User: The target is a DUF6017 domain-containing protein from Faecalibacterium.

Target sequence: MEAQVREEFRERLEIDTLAQRDDPDKLEELLDNIVEMYCCPRQTQYVGKQPQTTKAIRLRLDKLTSQHVEYIFDVMSNTTQPIKNIMAYLRTTILNAPTTMEHYYQAQGNWLTAQSRKK

Starting binder sequence: SLMELFRQLEDAFERFKNRSDDDEEAPELLQEMYELHLEFVSSMPGQEKIFIQLQHAIFALMADPDDEDAAEAFAKQLAKLEKAVEEAEN

Computed backbone of the complex, before any changes:
Amino acid sequence: MEAQVREEFRERLEIDTLAQRDDPDKLEELLDNIVEMYCCPRQTQYVGKQPQTTKAIRLRLDKLTSQHVEYIFDVMSNTTQPIKNIMAYLRTTILNAPTTMEHYYQAQGNWLTAQSRKK
Amino acid sequence: SLMELFRQLEDAFERFKNRSDDDEEAPELLQEMYELHLEFVSSMPGQEKIFIQLQHAIFALMADPDDEDAAEAFAKQLAKLEKAVEEAEN
Repeated sequence: MEAQVREEFRERLEIDTLAQRDDPDKLEELLDNIVEMYCCPRQTQYVGKQPQTTKAIRLRLDKLTSQHVEYIFDVMSNTTQPIKNIMAYLRTTILNAPTTMEHYYQAQGNWLTAQSRKK
Repeated sequence: SLMELFRQLEDAFERFKNRSDDDEEAPELLQEMYELHLEFVSSMPGQEKIFIQLQHAIFALMADPDDEDAAEAFAKQLAKLEKAVEEAEN
């Protein structure tokens, strides 16, 4: 089950294509976190101190695209200080990426253009 | 108004800082802060740097509500947002 979910997300998120431009070790770390949350056997799990049902988490993870992966990496690279619980922070960023990007795109027009100007 | 929205965000952060030891208060307050932040993104285009840093701090606090560096980072960006709101209303 976990191996099948991992391969499904690898294809869906275009991980092999992104690895040509991004750090492949970080892409595997992202995929590890997605698979662990998706395949969690508990009905309720915590991301940091935030409780969520595994069903709700799967619905959020099923919305992810390769564009969300690029966004997540950009968000993670803009952190200017140490984060005490980096794994929970990464998982929180992953789960909220579709919602956050939707608001930023609608309000700011072209988020990808703004990121290109700032490198 | 933007100032009214800012006061709501500021109030949510104050309630977060003054929360009891009840674990359920922190998740609910942080979710409120996140939702208010998103409403600001929708209402005040052009302040991307502030909003990205507010998001970082909120997600760091969701990961660990006792992360004092993240709370300080949020407060710093909140002060910048207040100035931006004041300028937009002038």

Model: All structures and outcomes here are computational predictions, assessed at the binding interface, rather than measurements.

User: What does mutating binder Pro27 to Ser do?

Model: Predicted affinity is essentially unchanged, so the parent sequence stays. In helix 2, proline rests against target Gln50, whereas serine hydrogen bonds to it. Exchanging packing for a polar contact seems to be an even trade.

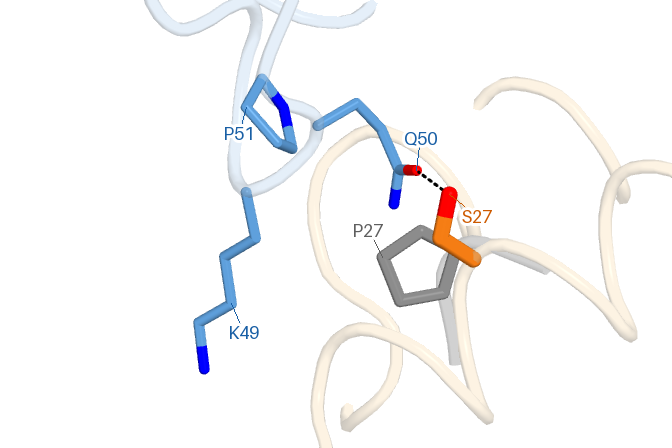
Pro27 to Ser, with the old side chain gray, the new one orange, and target Lys49, Gln50 and Pro51 blue. Here and below, any dashes link polar atoms that lie close in one sampled model; the text follows the consensus of the predictions, so the two can differ.

User: What about Pro27 to Asn, Lys49 to Pro and Ile52 to Met in the binder?

Model: This variant scores about level with the parent sequence and is not kept. Asn27 packs against target Gln50 and adds a hydrogen bond to the backbone of target Lys49. In helix 3, binder position 49 makes no steady contact either way, while Met52 still touches target Tyr104 but loses the backbone hydrogen bond to it. Binder Glu48 gains a hydrogen bond to target Gln108.

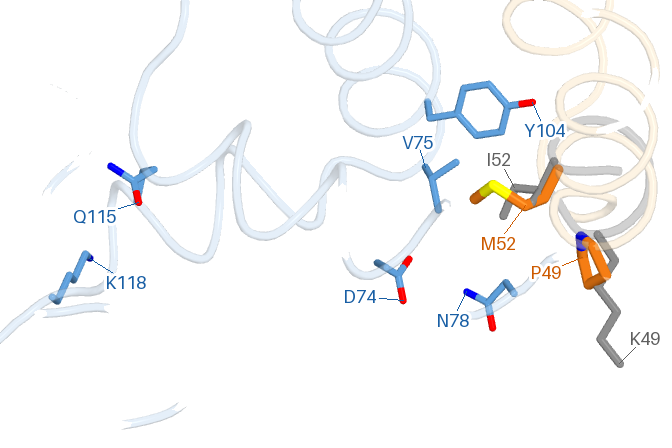
Ile52 to Met and Lys49 to Pro, with target Val75, Asn78 and Tyr104.

User: And Val41 to Ile, Pro45 to Leu and Asp67 to Glu?

Model: The calculation disfavors them. In the parent sequence, Val41 in helix 2 touches target His103 and Tyr104, and loop residues Pro45 and Asp67 touch target Ala107 and Lys84, respectively. The variant cannot be placed reliably, and no single mutation can be blamed.

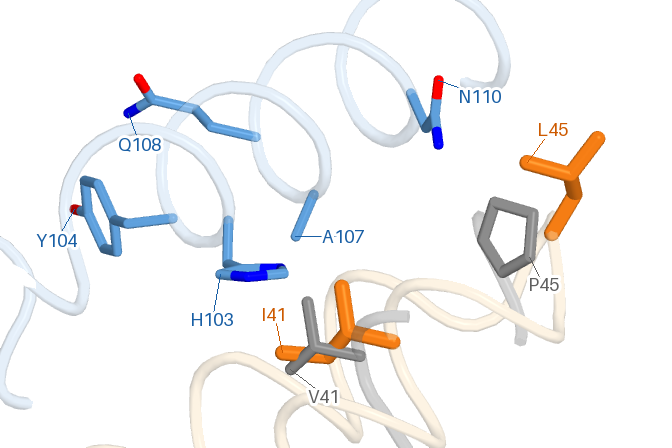
Val41 to Ile and Pro45 to Leu, with target His103, Tyr104 and Ala107.

User: How does Pro27 to Asn fare alone?

Model: Predicted affinity increases, and this becomes the parent sequence. Asparagine preserves the packing against target Gln50 while hydrogen bonding to both Gln50 and the target's Lys49 backbone. Binder Gln55 also gains contact with target Thr100. The amide probably bridges more of this loop than serine can, and its two earlier companion mutations apparently cancel the benefit.

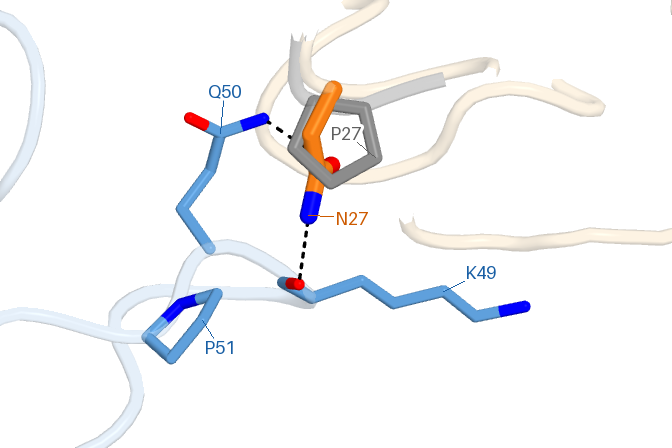
Pro27 to Asn, with target Lys49, Gln50 and Pro51.

User: What happens with Val41 to Met?

Model: It scores far below the parent sequence. Valine sits against target His103 and Tyr104, but methionine yields no dependable binding arrangement. A long, flexible side chain may fit poorly where a compact one meets this target helix.

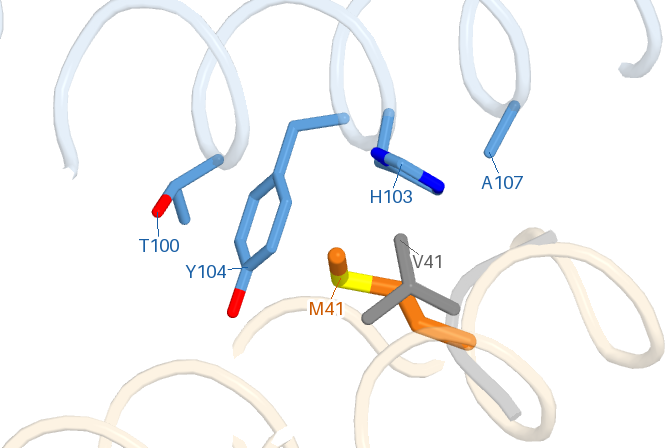
Val41 to Met, overlaid on the parent sequence's pose, with target His103 and Tyr104.

User: And Ala60 to Leu?

Model: Predicted affinity decreases. Alanine in helix 3 only grazes target Gln81, Ile83 and Tyr89, and leucine packs against them. Other contacts form too, but binder Asn27 loses its hydrogen bond to target Gln50, and binder Ala63 leaves target Tyr89. Accommodating leucine may cost more than it returns here.

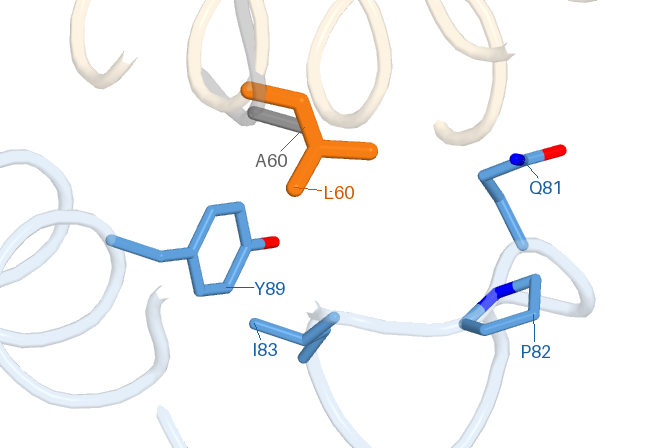
Ala60 to Leu, with target Gln81, Ile83 and Tyr89.

User: What does Pro65 to Tyr do?

Model: It is disfavored by the calculation. Either loop residue touches target Lys49. Binder Gln53 gains a hydrogen bond to target Thr80, while binder Met62 loses contact with target Gln50. That loss, or the loss of proline's rigidity, could be responsible.

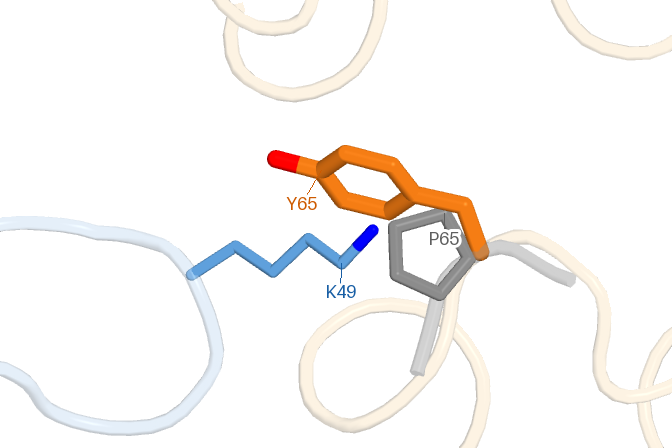
Pro65 to Tyr, with target Lys49.

User: How about Asp69 to Glu?

Model: This variant scores above the parent sequence and replaces it. Both acidic side chains, in helix 4, merely brush target Gln81 and Pro82, and binder His37 loses its hydrogen bond to target Tyr104. The contacts do not explain the gain.

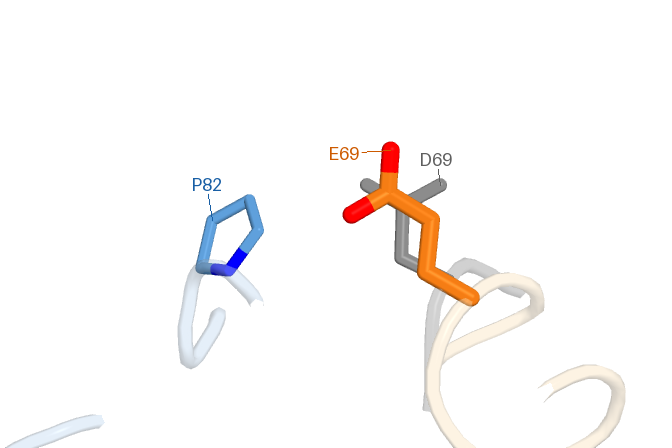
Asp69 to Glu, with target Pro82.

User: And Ala57 to Leu?

Model: Predicted affinity decreases sharply. Alanine in helix 3 only just reaches target Gln81, and the leucine variant has no reliable placement. There may be too little room for a larger side chain.

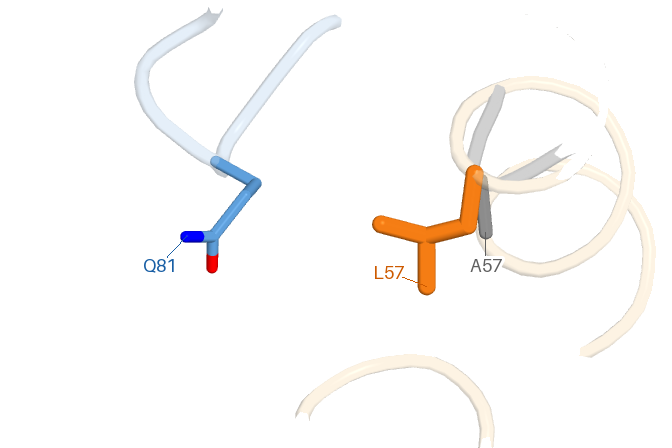
Ala57 to Leu, with target Gln81.

User: What follows from Leu30 to Phe?

Model: The calculation strongly disfavors it. This helix 2 position hardly meets target Gln50 in either form. However, binder Tyr34 moves its hydrogen bond from target Asn96 to Thr100 and stops packing against Thr100, while binder Met62 leaves target Gln50. The ring may disturb its neighbors, despite a new hydrogen bond from binder Gln55 to target Tyr71.

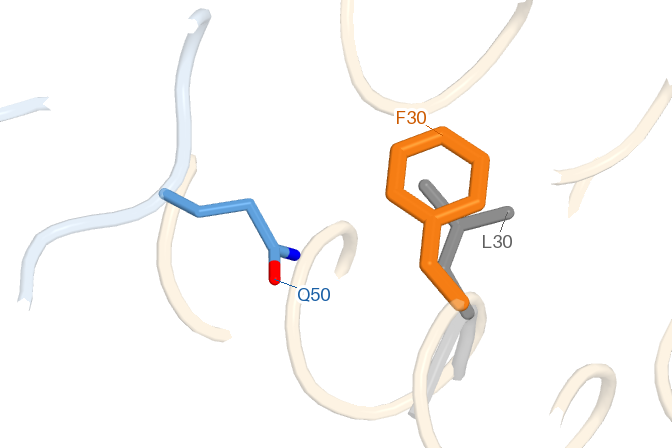
Leu30 to Phe, with target Gln50.

User: What about Tyr34 to Phe, Phe59 to Asn and Pro65 to Tyr?

Model: Together they score below the parent sequence. Without its hydroxyl, residue 34 loses the hydrogen bond to target Asn96, along with packing against Thr100. In helix 3, Asn59 still touches target Tyr89 and Thr92, but replaces packing against Thr93 and Asn96 with hydrogen bonds. Tyr65 adds contact with target Gln50. The new bonds may not repay the lost aromatic surface, though the mutations' effects cannot be separated.

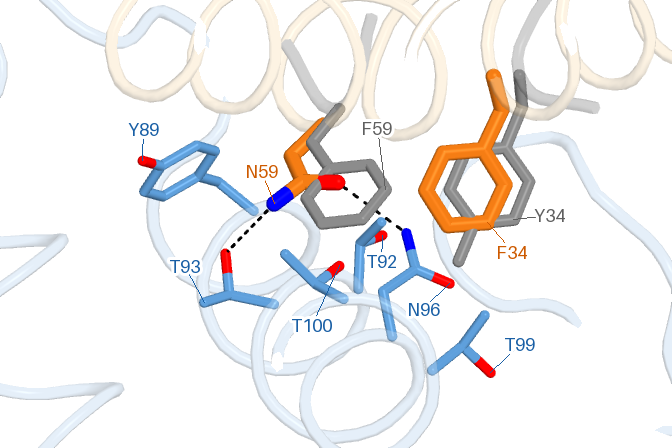
Phe59 to Asn and Tyr34 to Phe, with target Tyr89, Thr93, Asn96 and Thr100.

User: And Leu38 to Asp, Ala60 to Gly and Met62 to Ser?

Model: Predicted affinity decreases greatly, and no trustworthy complex emerges. In the parent sequence, Leu38 contacts target His103, Met62 contacts target Gln50, and Ala60 skims target Ile83 and Tyr89. All three mutations remove nonpolar surface, and glycine may also loosen helix 3.

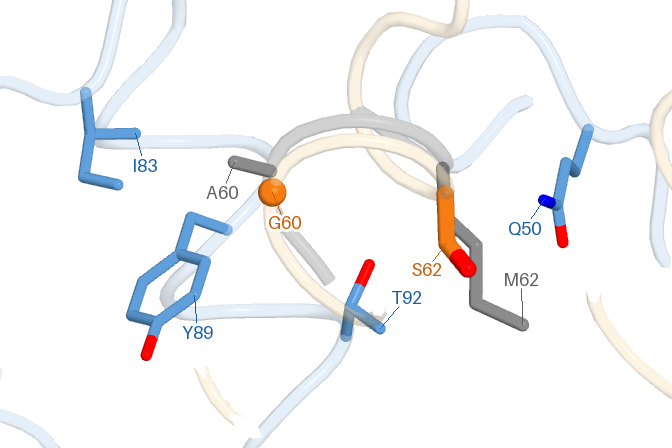
Met62 to Ser and Ala60 to Gly, with target Gln50, Ile83 and Tyr89.

User: How do Asn27 to Tyr, Gln55 to Phe and Met62 to Gln fare?

Model: They are favored by the calculation and all enter the parent sequence. Tyr27 keeps the hydrogen bond to the target's Lys49 backbone, loses the one to Gln50, and packs against both residues. In helix 3, Phe55 exchanges glutamine's contact with target Thr100 for His103, Tyr104 and Ala107, a patch that plausibly suits an aromatic ring. Gln62 gives up methionine's packing against target Gln50. The whole binder shifts, with its Tyr34 now hydrogen bonding to target His103, so credit belongs to the combination.

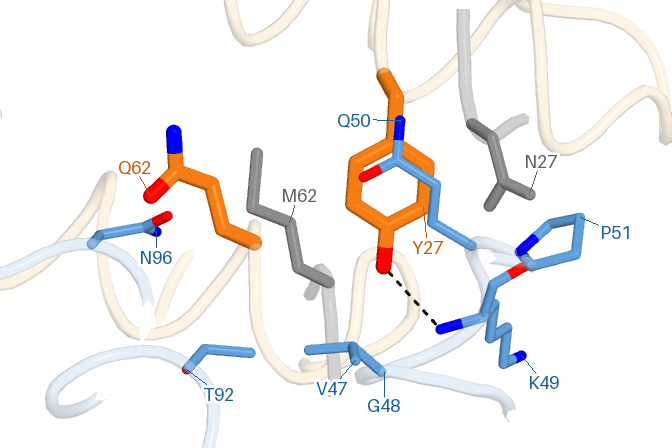
Asn27 to Tyr and Met62 to Gln, with target Lys49, Gln50, Thr92 and Asn96.

User: What does Glu48 to Phe do?

Model: It scores below the parent sequence. Glutamate in helix 3 scarcely reaches target Ala107, while phenylalanine lies against Ala107, Gln108 and Trp111. Yet binder Ile52 and Phe55 lose target Gln108 and Ala107, respectively, and binder His56 loses its hydrogen bond to target Tyr104. The new ring seems to compete with existing contacts.

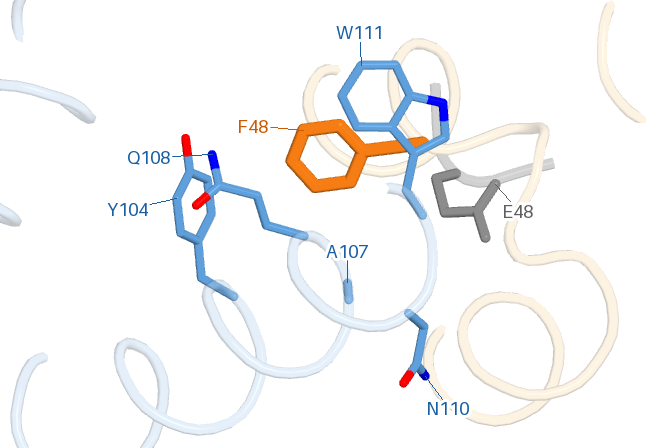
Glu48 to Phe, with target Ala107, Gln108 and Trp111.

User: And Glu48 to Tyr, Phe55 to Ile and His56 to Trp?

Model: This variant is strongly disfavored, and its position on the target is uncertain. It replaces both the Phe55 ring and His56, which nestles among target Val75, Asn78, Thr79 and Tyr104 and hydrogen bonds to Tyr104 and the Asn78 backbone. Tryptophan may be too large there, but its effect is not isolated.

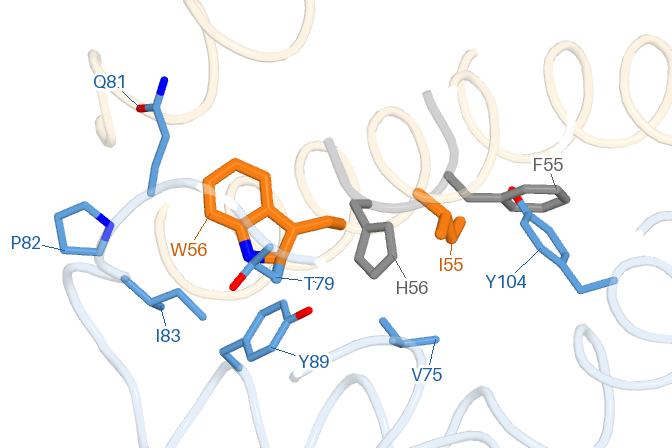
His56 to Trp and Phe55 to Ile, with target Val75, Thr79 and Tyr104.

User: What about Tyr27 to Pro, Phe55 to Gln and Ala60 to Gln?

Model: Predicted affinity decreases steeply, with no credible binding mode. The two reversions remove the rings that meet the target around Lys49 and Tyr104, while Gln60 puts a polar group where alanine touches target Tyr89. Any of these could contribute.

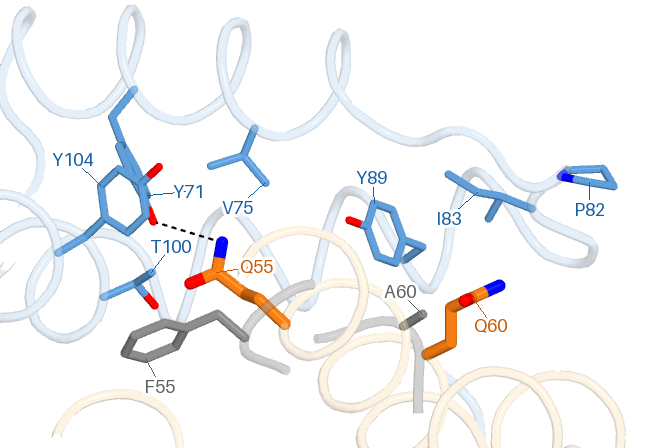
Phe55 to Gln and Ala60 to Gln, with target Tyr89, Thr100 and Tyr104.

User: How does Ala60 to Leu fare in the current parent sequence?

Model: Predicted affinity increases, and the mutation is carried forward. Leucine extends alanine's contact with target Tyr89 to Gln81 and Ile83. Binder Gln53 and Gln62 gain hydrogen bonds to target Gln81 and Asn96, respectively, although some packing against target Thr80 and Val75 is lost. Leucine reaches the same residues in the earlier, disfavored variant, so the intervening mutations and shifted pose probably make the difference.

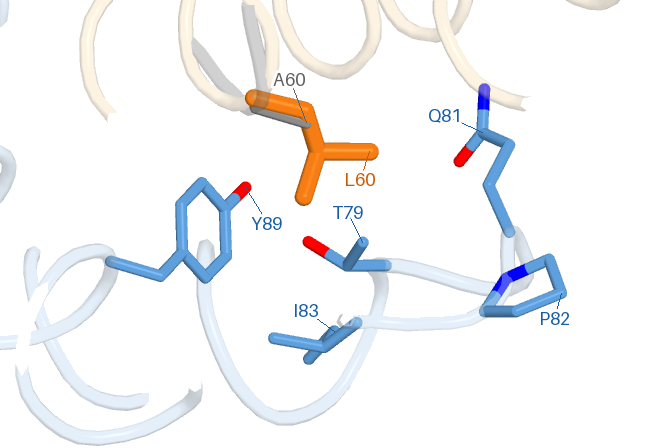
Ala60 to Leu, with target Thr79, Gln81, Ile83 and Tyr89.

User: And Val41 to Ala, Ile52 to Phe and Glu69 to Asp?

Model: The variant scores far below the parent sequence. Ala41 loses valine's contacts with target Gln106 and Ala107. Phe52 keeps target Tyr104 and Gln108 and adds Ala107, while residue 69 stays peripheral. Binder Tyr34 also separates from target His103, and binder Gln53 loses its hydrogen bond to target Gln81. Weaker anchoring of helix 2 is a plausible cause.

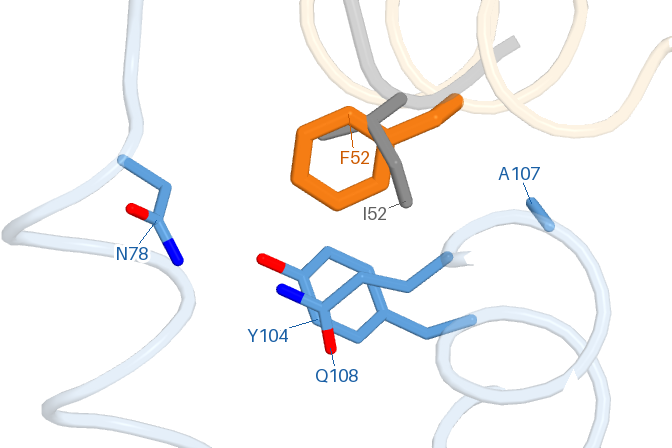
Ile52 to Phe, with target Tyr104, Ala107 and Gln108.

User: Which design is best overall, and what does this target want from a binder?

Model: The best carries Pro27 to Tyr, Gln55 to Phe, Ala60 to Leu, Met62 to Gln and Asp69 to Glu. It scores far above the start, with a confidently predicted interface.

Its sequence is: SLMELFRQLEDAFERFKNRSDDDEEAYELLQEMYELHLEFVSSMPGQEKIFIQLFHAIFLLQADPDDEEAAEAFAKQLAKLEKAVEEAEN

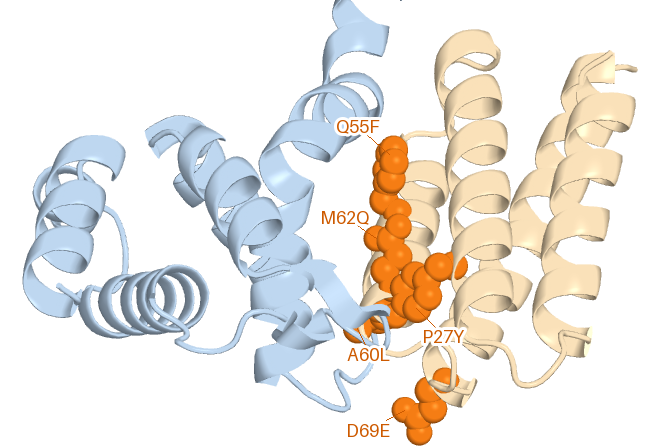
The whole complex, with the target pale blue, the binder pale orange and side chains that differ from the start as orange spheres.

The predictions favor a binder that meets this target mainly through helices 2 and 3. At binder position 27, they favor Asn or Tyr, which both pack against target Gln50 and hydrogen bond to the target's Lys49 backbone. In the best design, binder Asp64 and Asp66 also form salt bridges with that lysine.

The target helix around His103 and Tyr104 takes aromatic and nonpolar partners: binder Tyr34, Leu38, Val41, Ile52, Phe55, His56 and Phe59, with Tyr34 and His56 also supplying hydrogen bonds. Binder Leu60 covers target Ile83 and Tyr89, but is favored only in the later, shifted arrangement, where binder Gln53 and Gln62 add polar contacts.

The predictions argue against extra bulk at binder positions 30, 48 and 57, against replacing compact Val41 or loop residue Pro65, and against combinations that strip away central rings or nonpolar packing. A larger side chain can gain contacts of its own and still lower predicted affinity, so each needs judging by what happens across the whole interface.